# Supplementary Note: Sequence changes and predicted binding in a three-helix minibinder against an ASCH domain-containing protein

The target was the ASCH domain-containing protein from Chlorobiaceae, possibly one domain of a longer protein. The structures and the binding changes described here were all computed by models; none was measured in an experiment.

Target sequence: MDFSEFVLAFHEQIKVGSIFRNPKKGDSTVMSVKNGKVRYKREESNFYISIEVLYQAYSTFIGRKMSTKDLKAYKPEIFDQNGTPPGHGCNTTFLLCVLVEMNLARSIEGKGVSGDPFFVIIDSY

Starting minibinder, 65 residues: QSLRDLLRRLERRGPSGPRAARRLERLLSKGMSREQAEDILQVIESHLAREAAASGASSSSSSSQ

Structure prediction before any mutation:
């Protein structure tokens, strides 16, 4: 889907108060969606990611496997806490959860360890 | 600005415009406010403007000198 459809599908399927079970532990909760930016809470911290960045990752990896490692390489300033400027690793698993909730991927797979990072296969339909 | 104008603007946005417009119509029927719909449309328009600028689509020259 293009950006226009993606944004509207996001608002249709991801609501304020939506709770995502993270693949390893804990939950992420959508706290607000304003001006194309999502605020979500994980544990006791708030994180921000734009819907545009969610779309750009989706569009780049459509029809393929997309792992947390792939995302850190793709935009380290968003996804990699060791980036320059540093991003946030929790943005990786949040994106995976969003794509599954939107039915753009079937499930999150992988063990979440070195050599077997969490990933989804993004549907090309 | 009227909701019908927002839907019309959205329908003209790329090949998925009609599908996106139908989704917005569904969201409005489920209680999305006009303010939320305007915010969404502004996000879409801002993104498309950035894509156009990145592609250099606004750049043109017809000078023959």
């Amino acid at each position: 889907m293009d950006f226009s459809e993606f944004v509207l599908a996001f608002h249709e399927q991801i609501k304020v108060g939506s709770i995502f079970r993270n693949p390893k532990k804990g939950d992420s909760t959508v706290m607000s969606v304003k001006n194309g930016k999502v605020r979500y809470k994980r544990e006791e911290s708030n994180f921000y990611i734009s819907i545009e960045v969610l779309y750009q990752a989706y569009s780049t990896f459509i029809g393929r496997k997309m792992s947390t490692k792939d995302l850190k390489a793709y935009k380290p300033e968003i996804f990699d806490q060791n980036g320059t400027p540093p991003g946030h690793g929790c943005n990786t698993t949040f994106l995976l959860c969003v794509l599954v909730e939107m039915n753009l991927a079937r499930s999150i797979e992988g063990k979440g360890v070195s050599g077997d990072p969490f990933f989804v296969i993004i549907d090309s339909y | 600005q009227s909701l019908r104008d927002l839907l019309r603007r959205l329908e003209r946005r790329g090949p998925s415009g009609p599908r996106a417009a139908r989704r917005l119509e569904r969201l409005l029927s489920k209680g999305m406010s006009r303010e939320q719909a305007e915010d969404i449309l502004q996000v879409i328009e801002s993104h498309l403007a950035r894509e156009a600028a990145a592609s250099g689509a606004s750049s043109s020259s017809s000078s023959s000198q």

The starting design was modelled with its second and third helices against the target's N-terminal helix and nearby loops. On helix 2, binder Leu24 lay against target Leu8, and binder Leu27 against target His11 and Glu12. Binder Arg19, Arg23 and Arg26 formed salt bridges with target Glu5 and Glu12, while binder Ser16 hydrogen-bonded to target Asp2. On helix 3, binder Ile40, Val43 and Ile44 covered a largely apolar strip that included target Phe3, Val7 and Leu8. Binder Asp39 hydrogen-bonded to the backbone of target Asn35, and binder His47 and Arg50 both engaged target Glu52. Helix 1 contributed little beyond Leu10, which touched target Leu8. Each round below was compared with the running best, which at the outset was this design.

Round 1. The change was Ser2Glu, in the loop before helix 1. It was predicted to diminish binding, and the starting design was kept. Neither the serine nor the glutamate had a lasting contact with the target. The only shift was at binder His47, which gained contact with target Tyr55, so the contacts did not explain the loss.

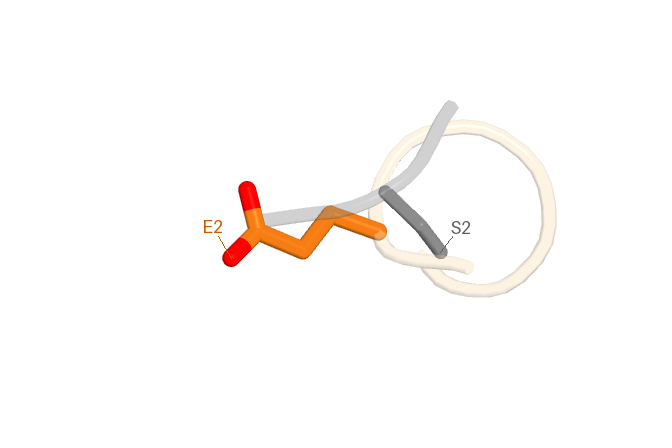
Close-up of Ser2Glu, with the old side chain in gray and the new one in orange; no target residue was close enough to be drawn. These views use one predicted model apiece and draw its polar contacts as dashes; only those that persist from model to model count as bonds in the text.

Round 2. Arg13His + Ala20Ser altered the end of helix 1 and the target-facing side of helix 2. Predicted binding was about unchanged, and the pair was not carried forward. Binder residue 13 made only marginal contact before and after. At position 20, alanine's contact with target Ser4 gave way to light touches on target Ser4, Glu5 and Leu8. Serine is nearly as small as alanine, which may be why so little changed.

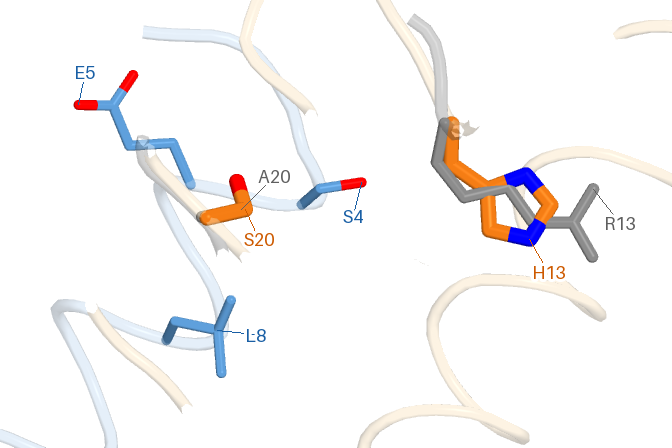
Close-up of Arg13His + Ala20Ser, with target Ser4, Glu5 and Leu8.

Round 3. Arg26Lys + Leu27Lys placed two lysines side by side on helix 2. The modelled interaction became weaker, and the running best stood. Arg26 had held a salt bridge with target Glu12; Lys26 had no steady contact, and Lys27 took over that salt bridge. Lys27 also touched target Leu8 but lost Leu27's contact with target His11. Exchanging an apolar side chain for a charged one probably cost more than the relocated salt bridge returned, though the two changes were not separated.

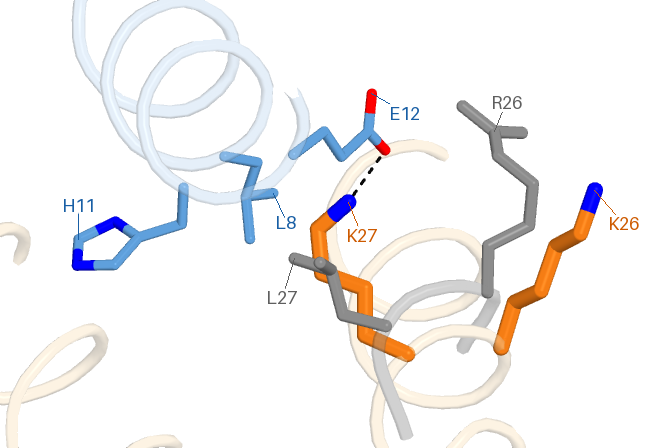
Close-up of Arg26Lys + Leu27Lys, with target Leu8, His11 and Glu12.

Round 4. Ile44Glu + His47Phe changed two interface positions on helix 3. Together they were predicted to diminish binding greatly, and they were dropped. Ile44 had rested on target Ser4, Val7 and Leu8, and His47 had touched target Phe3 and hydrogen-bonded to target Glu52. The model could not place the variant reliably, so its new contacts were unknown. A charged glutamate was probably a poor match for target Val7 and Leu8, but the pair left the share of each change open.

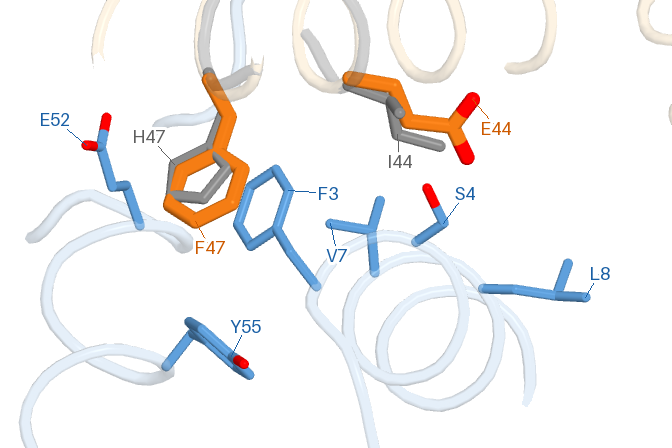
Close-up of Ile44Glu + His47Phe, with target Phe3, Ser4, Val7, Leu8, Glu52 and Tyr55.

Round 5. Ala20Tyr + Lys30Arg combined a large aromatic residue in the middle of helix 2 with a conservative swap near its end. Predicted binding fell sharply, and the running best was retained. Ala20 had sat against target Ser4, and Lys30 had only grazed target Glu12. No trustworthy placement was obtained for the variant. Tyrosine may have been too bulky for the space alanine filled, an inference the paired change left untested.

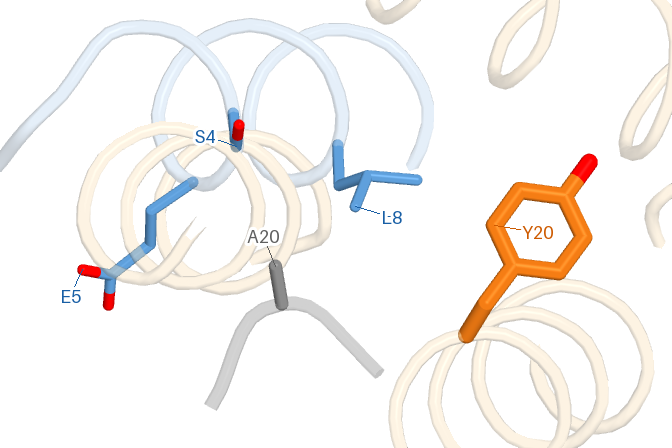
Close-up of Ala20Tyr, the variant laid onto the earlier design's pose, with target Ser4, Glu5 and Leu8.

Round 6. Ala20Leu was tried alone. It left predicted binding about level, and alanine was kept. Leu20 reached target Glu5 and Leu8 as well as Ser4, and binder Met32 gained contact with target His11. Meanwhile, binder Arg19 lost its packing against target Glu5, and binder Ile40 lost contact with target Leu8. These gains and losses may have offset each other.

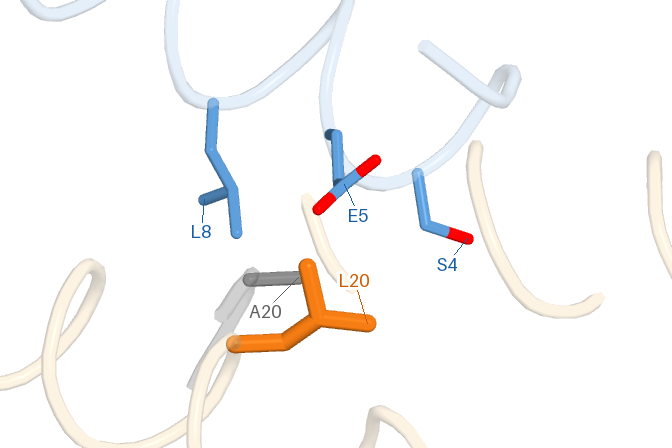
Close-up of Ala20Leu, with target Ser4, Glu5 and Leu8.

Round 7. Leu27Phe put an aromatic ring on the target-facing side of helix 2. It was predicted to diminish binding and was not adopted. Phe27 kept contact with target Glu12 and gained target Leu8, but lost target His11. Phenylalanine is apolar like leucine, so its different size and shape may have been the problem.

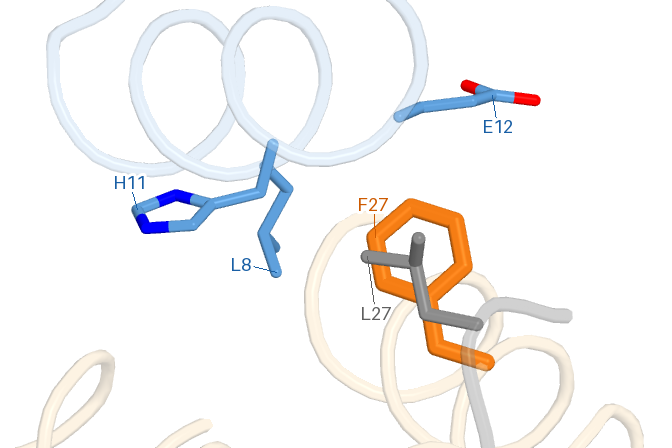
Close-up of Leu27Phe, with target Leu8, His11 and Glu12.

Round 8. Leu28Lys changed the next residue along helix 2. The modelled interaction weakened, and Leu28 stayed. Neither side chain had a steady target contact, so the interface did not account for the result. Leu28 may instead have helped hold the binder's own helices together, a role poorly suited to a charged lysine.

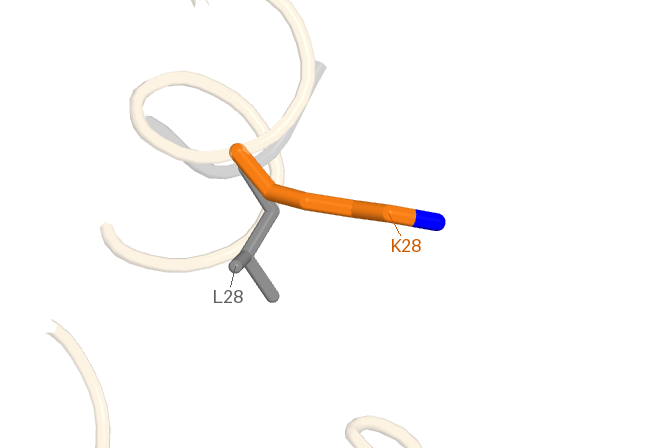
Close-up of Leu28Lys, with no target residue close enough to be drawn.

Round 9. Pro18Arg + Ser60Asp changed an early helix 2 residue and one in the C-terminal tail. The pair was predicted to boost binding, and both changes were carried forward. None of the old or new side chains had a steady contact with the target. The contacts therefore gave no reason for the gain, nor any way to divide it between the two.

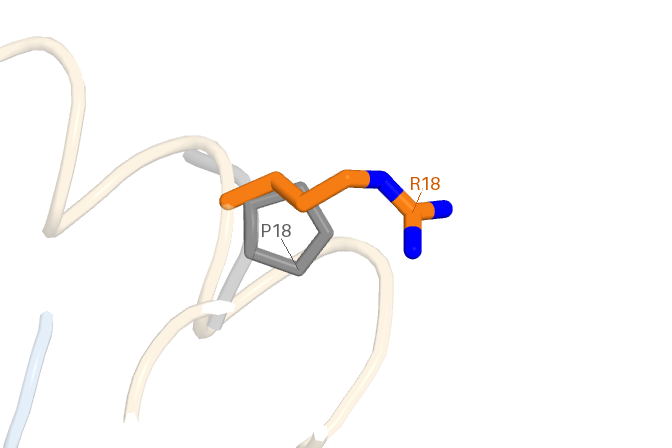
Close-up of Pro18Arg, with no target residue close enough to be drawn.

Round 10. Ile40Phe enlarged an apolar residue on helix 3. Predicted binding dropped severely, and the running best was unchanged. Ile40 had lain against target Leu8 and His11, whereas the variant had no dependable modelled placement. The larger ring may not have fitted where isoleucine did.

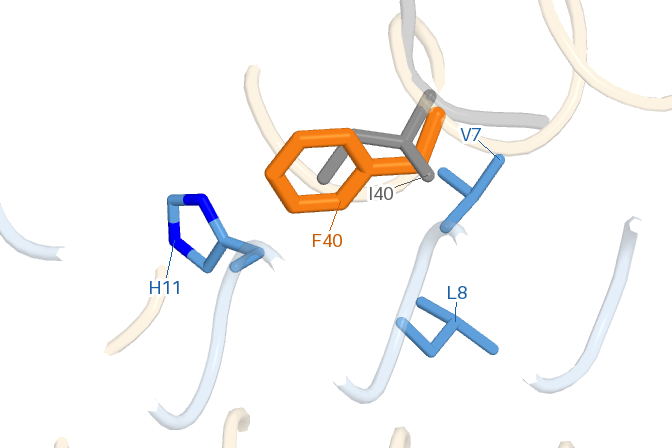
Close-up of Ile40Phe, with target Val7, Leu8 and His11.

Round 11. Ala20Leu + Leu24Tyr altered two neighbouring faces of helix 2. The modelled interaction became far weaker, and neither change was kept. Leu20 added target Leu8 to alanine's contacts with target Ser4 and Glu5, and Tyr24 still touched target Leu8. Elsewhere, however, binder Ser16 lost its hydrogen bond to target Asp2, and binder Arg26 its salt bridge with target Glu12. Because Ala20Leu alone had been about neutral in an earlier background, Leu24Tyr was the likelier cause, though not a proven one.

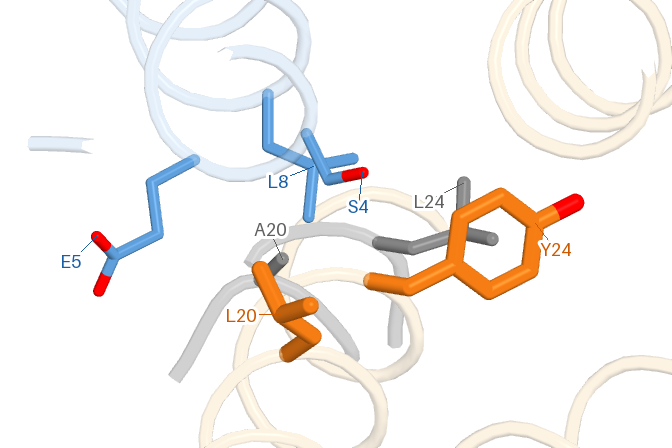
Close-up of Ala20Leu + Leu24Tyr, with target Ser4, Glu5 and Leu8.

Round 12. Ile40Tyr was predicted to diminish binding greatly, and Ile40 remained. On paper the tyrosine gained contacts: it kept target Leu8 and His11, added Val7, and hydrogen-bonded to target His11. These additions did not explain the loss. As with phenylalanine here, greater bulk may have carried a cost that a contact list did not show.

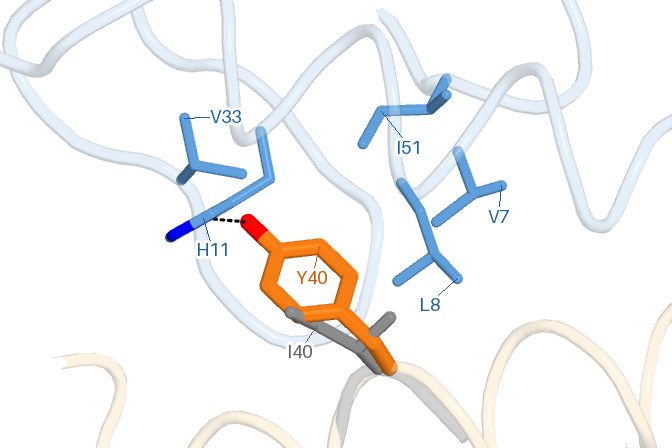
Close-up of Ile40Tyr, with target Val7, Leu8, His11, Val33 and Ile51.

Round 13. Ala20Glu introduced a negative charge on helix 2. Predicted binding was diminished, and the change was rejected. Glu20 touched target Ser4, Glu5 and Leu8, but its charge lay close to those of target Asp2 and Glu5. Repulsion between like charges was the probable reason. Binder Ser16 also lost its hydrogen bond to target Asp2, and binder Leu27 its contact with target His11.

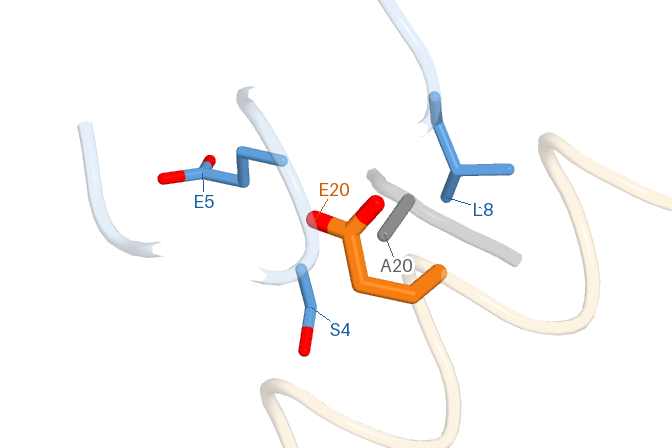
Close-up of Ala20Glu, with target Ser4, Glu5 and Leu8.

Round 14. Gln42Arg + His47Phe changed two helix 3 residues. The modelled interaction became stronger, and both joined the running best. Residue 42 had no steady target contact in either form. Phe47 gave up histidine's hydrogen bond to target Glu52 but kept contact with target Phe3 and Glu52 and added Tyr55. An aromatic ring plausibly suited target Phe3 and Tyr55, although the contribution of Gln42Arg could not be separated.

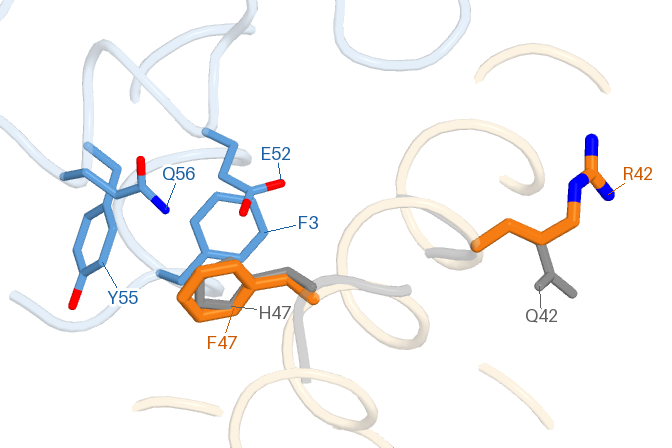
Close-up of Gln42Arg + His47Phe, with target Phe3, Glu52, Tyr55 and Gln56.

Round 15. Leu27Val shortened an apolar side chain on helix 2. It was predicted to diminish binding by a wide margin, and leucine was retained. Val27 still touched target Glu12 but no longer met target His11, probably because it was shorter. Binder Ile40 and Ala20 also lost contact with target Leu8, while a new salt bridge from binder Arg13 to target Asp2 did not make up the difference.

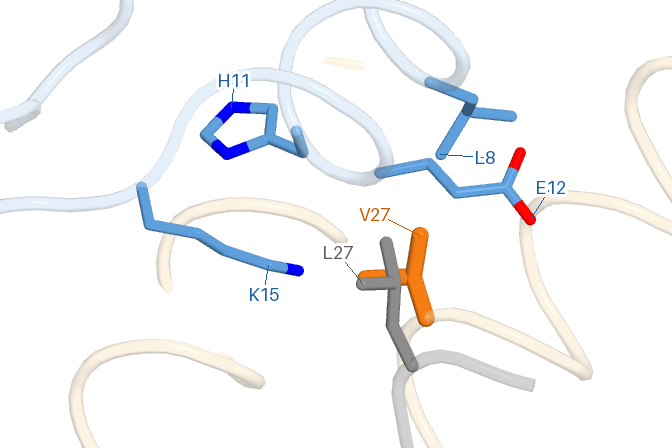
Close-up of Leu27Val, with target Leu8, His11, Glu12 and Lys15.

Round 16. Leu48Tyr, on helix 3, was predicted to boost binding and was carried forward. Leu48 had only brushed target Ser4. Tyr48 lay against target Phe3 and hydrogen-bonded to target Asp2 and to the backbone of target Phe3 and Ser4. Tyrosine's mix of aromatic ring and polar hydroxyl probably suited this spot, where leucine could form no side-chain hydrogen bond.

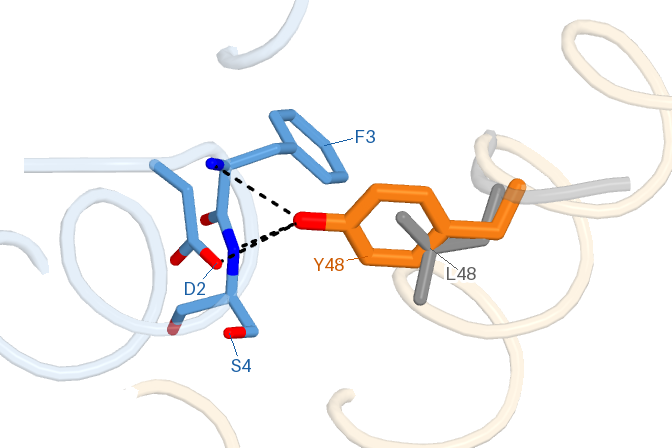
Close-up of Leu48Tyr, with target Asp2, Phe3 and Ser4.

Round 17. Asp39Tyr + Phe47His altered one end of the helix 3 contact surface and restored histidine at the other. The modelled interaction weakened, and the running best kept Asp39 and Phe47. Tyr39 preserved the hydrogen bond to the backbone of target Asn35 and also lay against that residue. His47 held the same three target neighbours as Phe47 and regained a hydrogen bond to target Glu52. Binder Val43, however, lost contact with target Asn35. The contacts did not settle which change was responsible.

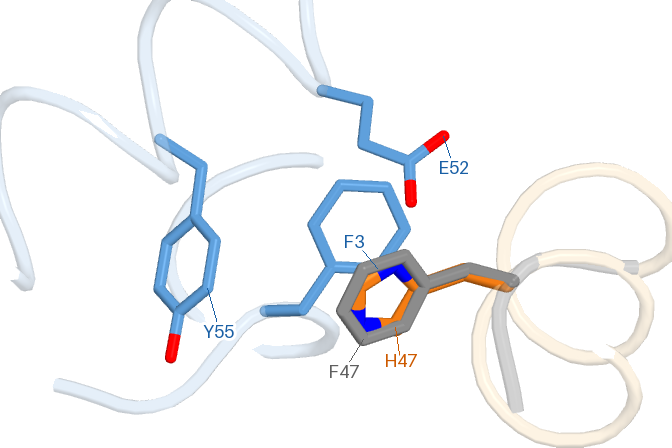
Close-up of Phe47His, with target Phe3, Glu52 and Tyr55.

Round 18. Leu27Val was repeated now that Tyr48 was in place. It was again predicted to diminish binding, this time by a plain rather than a large margin, and was set aside. Valine kept target Glu12 and lost target His11, consistent with its shorter reach.

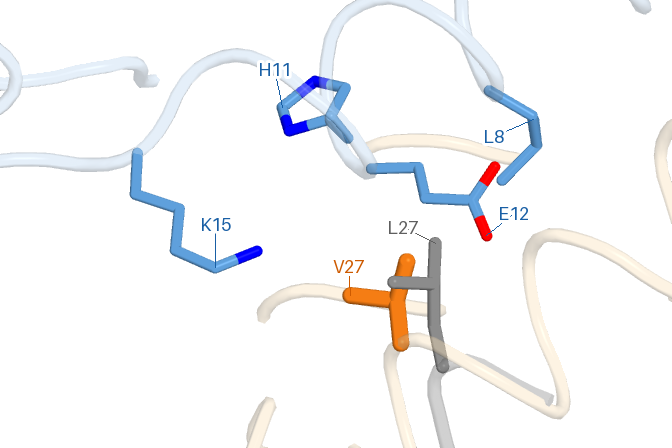
Close-up of Leu27Val in the Tyr48 background, with target Leu8, His11, Glu12 and Lys15.

Round 19. Ala20Met lengthened the side chain at position 20. Predicted binding was essentially level, and alanine was kept. Met20 touched the same target residues as alanine: Ser4, Glu5 and Leu8. Around it, binder Arg23 gained a salt bridge with target Glu5 while binder Arg19 lost its own, a trade that may have left little net effect.

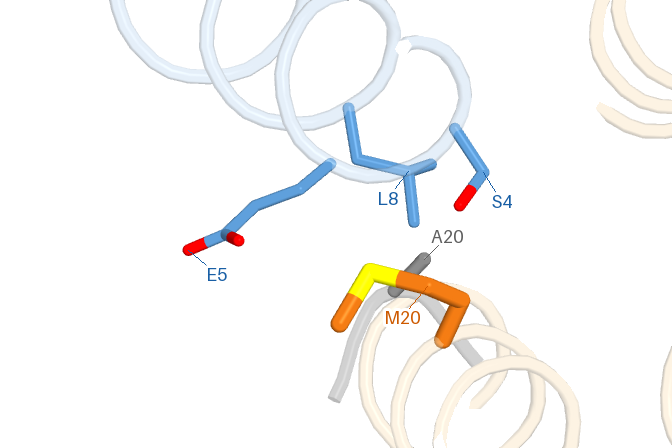
Close-up of Ala20Met, with target Ser4, Glu5 and Leu8.

The overall best was the design from round 16, which carried Pro18Arg, Gln42Arg, His47Phe, Leu48Tyr and Ser60Asp. It was predicted to bind far more strongly than the starting design, and its modelled interface was a confident one.

Best design: QSLRDLLRRLERRGPSGRRAARRLERLLSKGMSREQAEDILRVIESFYAREAAASGASSDSSSSQ

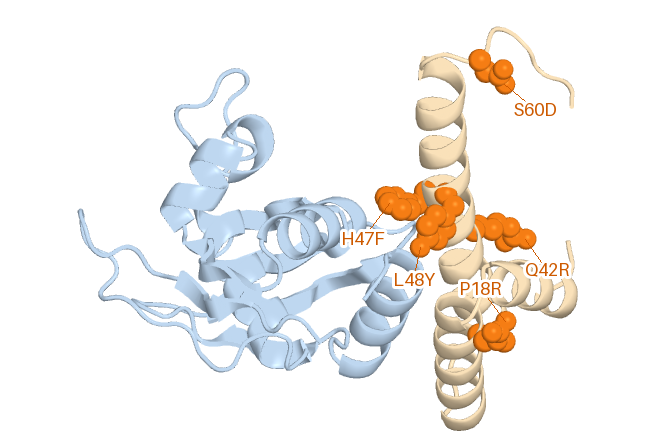
The whole final complex, with the target in pale blue, the binder in pale orange, and the side chains that differ from the start as orange spheres.

What this target wanted from a binder, as far as the predictions showed, was a snug apolar centre with polar and charged contacts around it. On helix 3, they favoured isoleucine at 40, against target Leu8 and His11; both larger aromatics there fared far worse. On helix 2, they favoured leucine at 27: lysine (tested with a second change), phenylalanine and valine all lost target His11 and were predicted to bind less well. Leucine at 24 and isoleucine at 44 also looked worth keeping, though each was tested only within a pair.

Near target Phe3, aromatic side chains did well. Tyrosine at 48 had the clearest support, because it was tested alone and added hydrogen bonds. Phenylalanine at 47 looked favourable beside target Phe3 and Tyr55, but every test of it came with another change. Position 20 tolerated serine, leucine or methionine without clear gain. Glutamate there was unfavourable beside target Asp2 and Glu5, and tyrosine, tested only in a pair, looked risky. Arginines facing target Glu5, Glu12 and Glu52 matched the target's negative charge, although their individual worth was not isolated.

The predictions thus advised against adding negative charge near target Asp2 and Glu5, bulk at position 40, or a shorter side chain at position 27. They also cautioned that residues away from the interface mattered: Ser2Glu and Leu28Lys weakened predicted binding, and Pro18Arg + Ser60Asp strengthened it, all without steady target contact at the changed positions.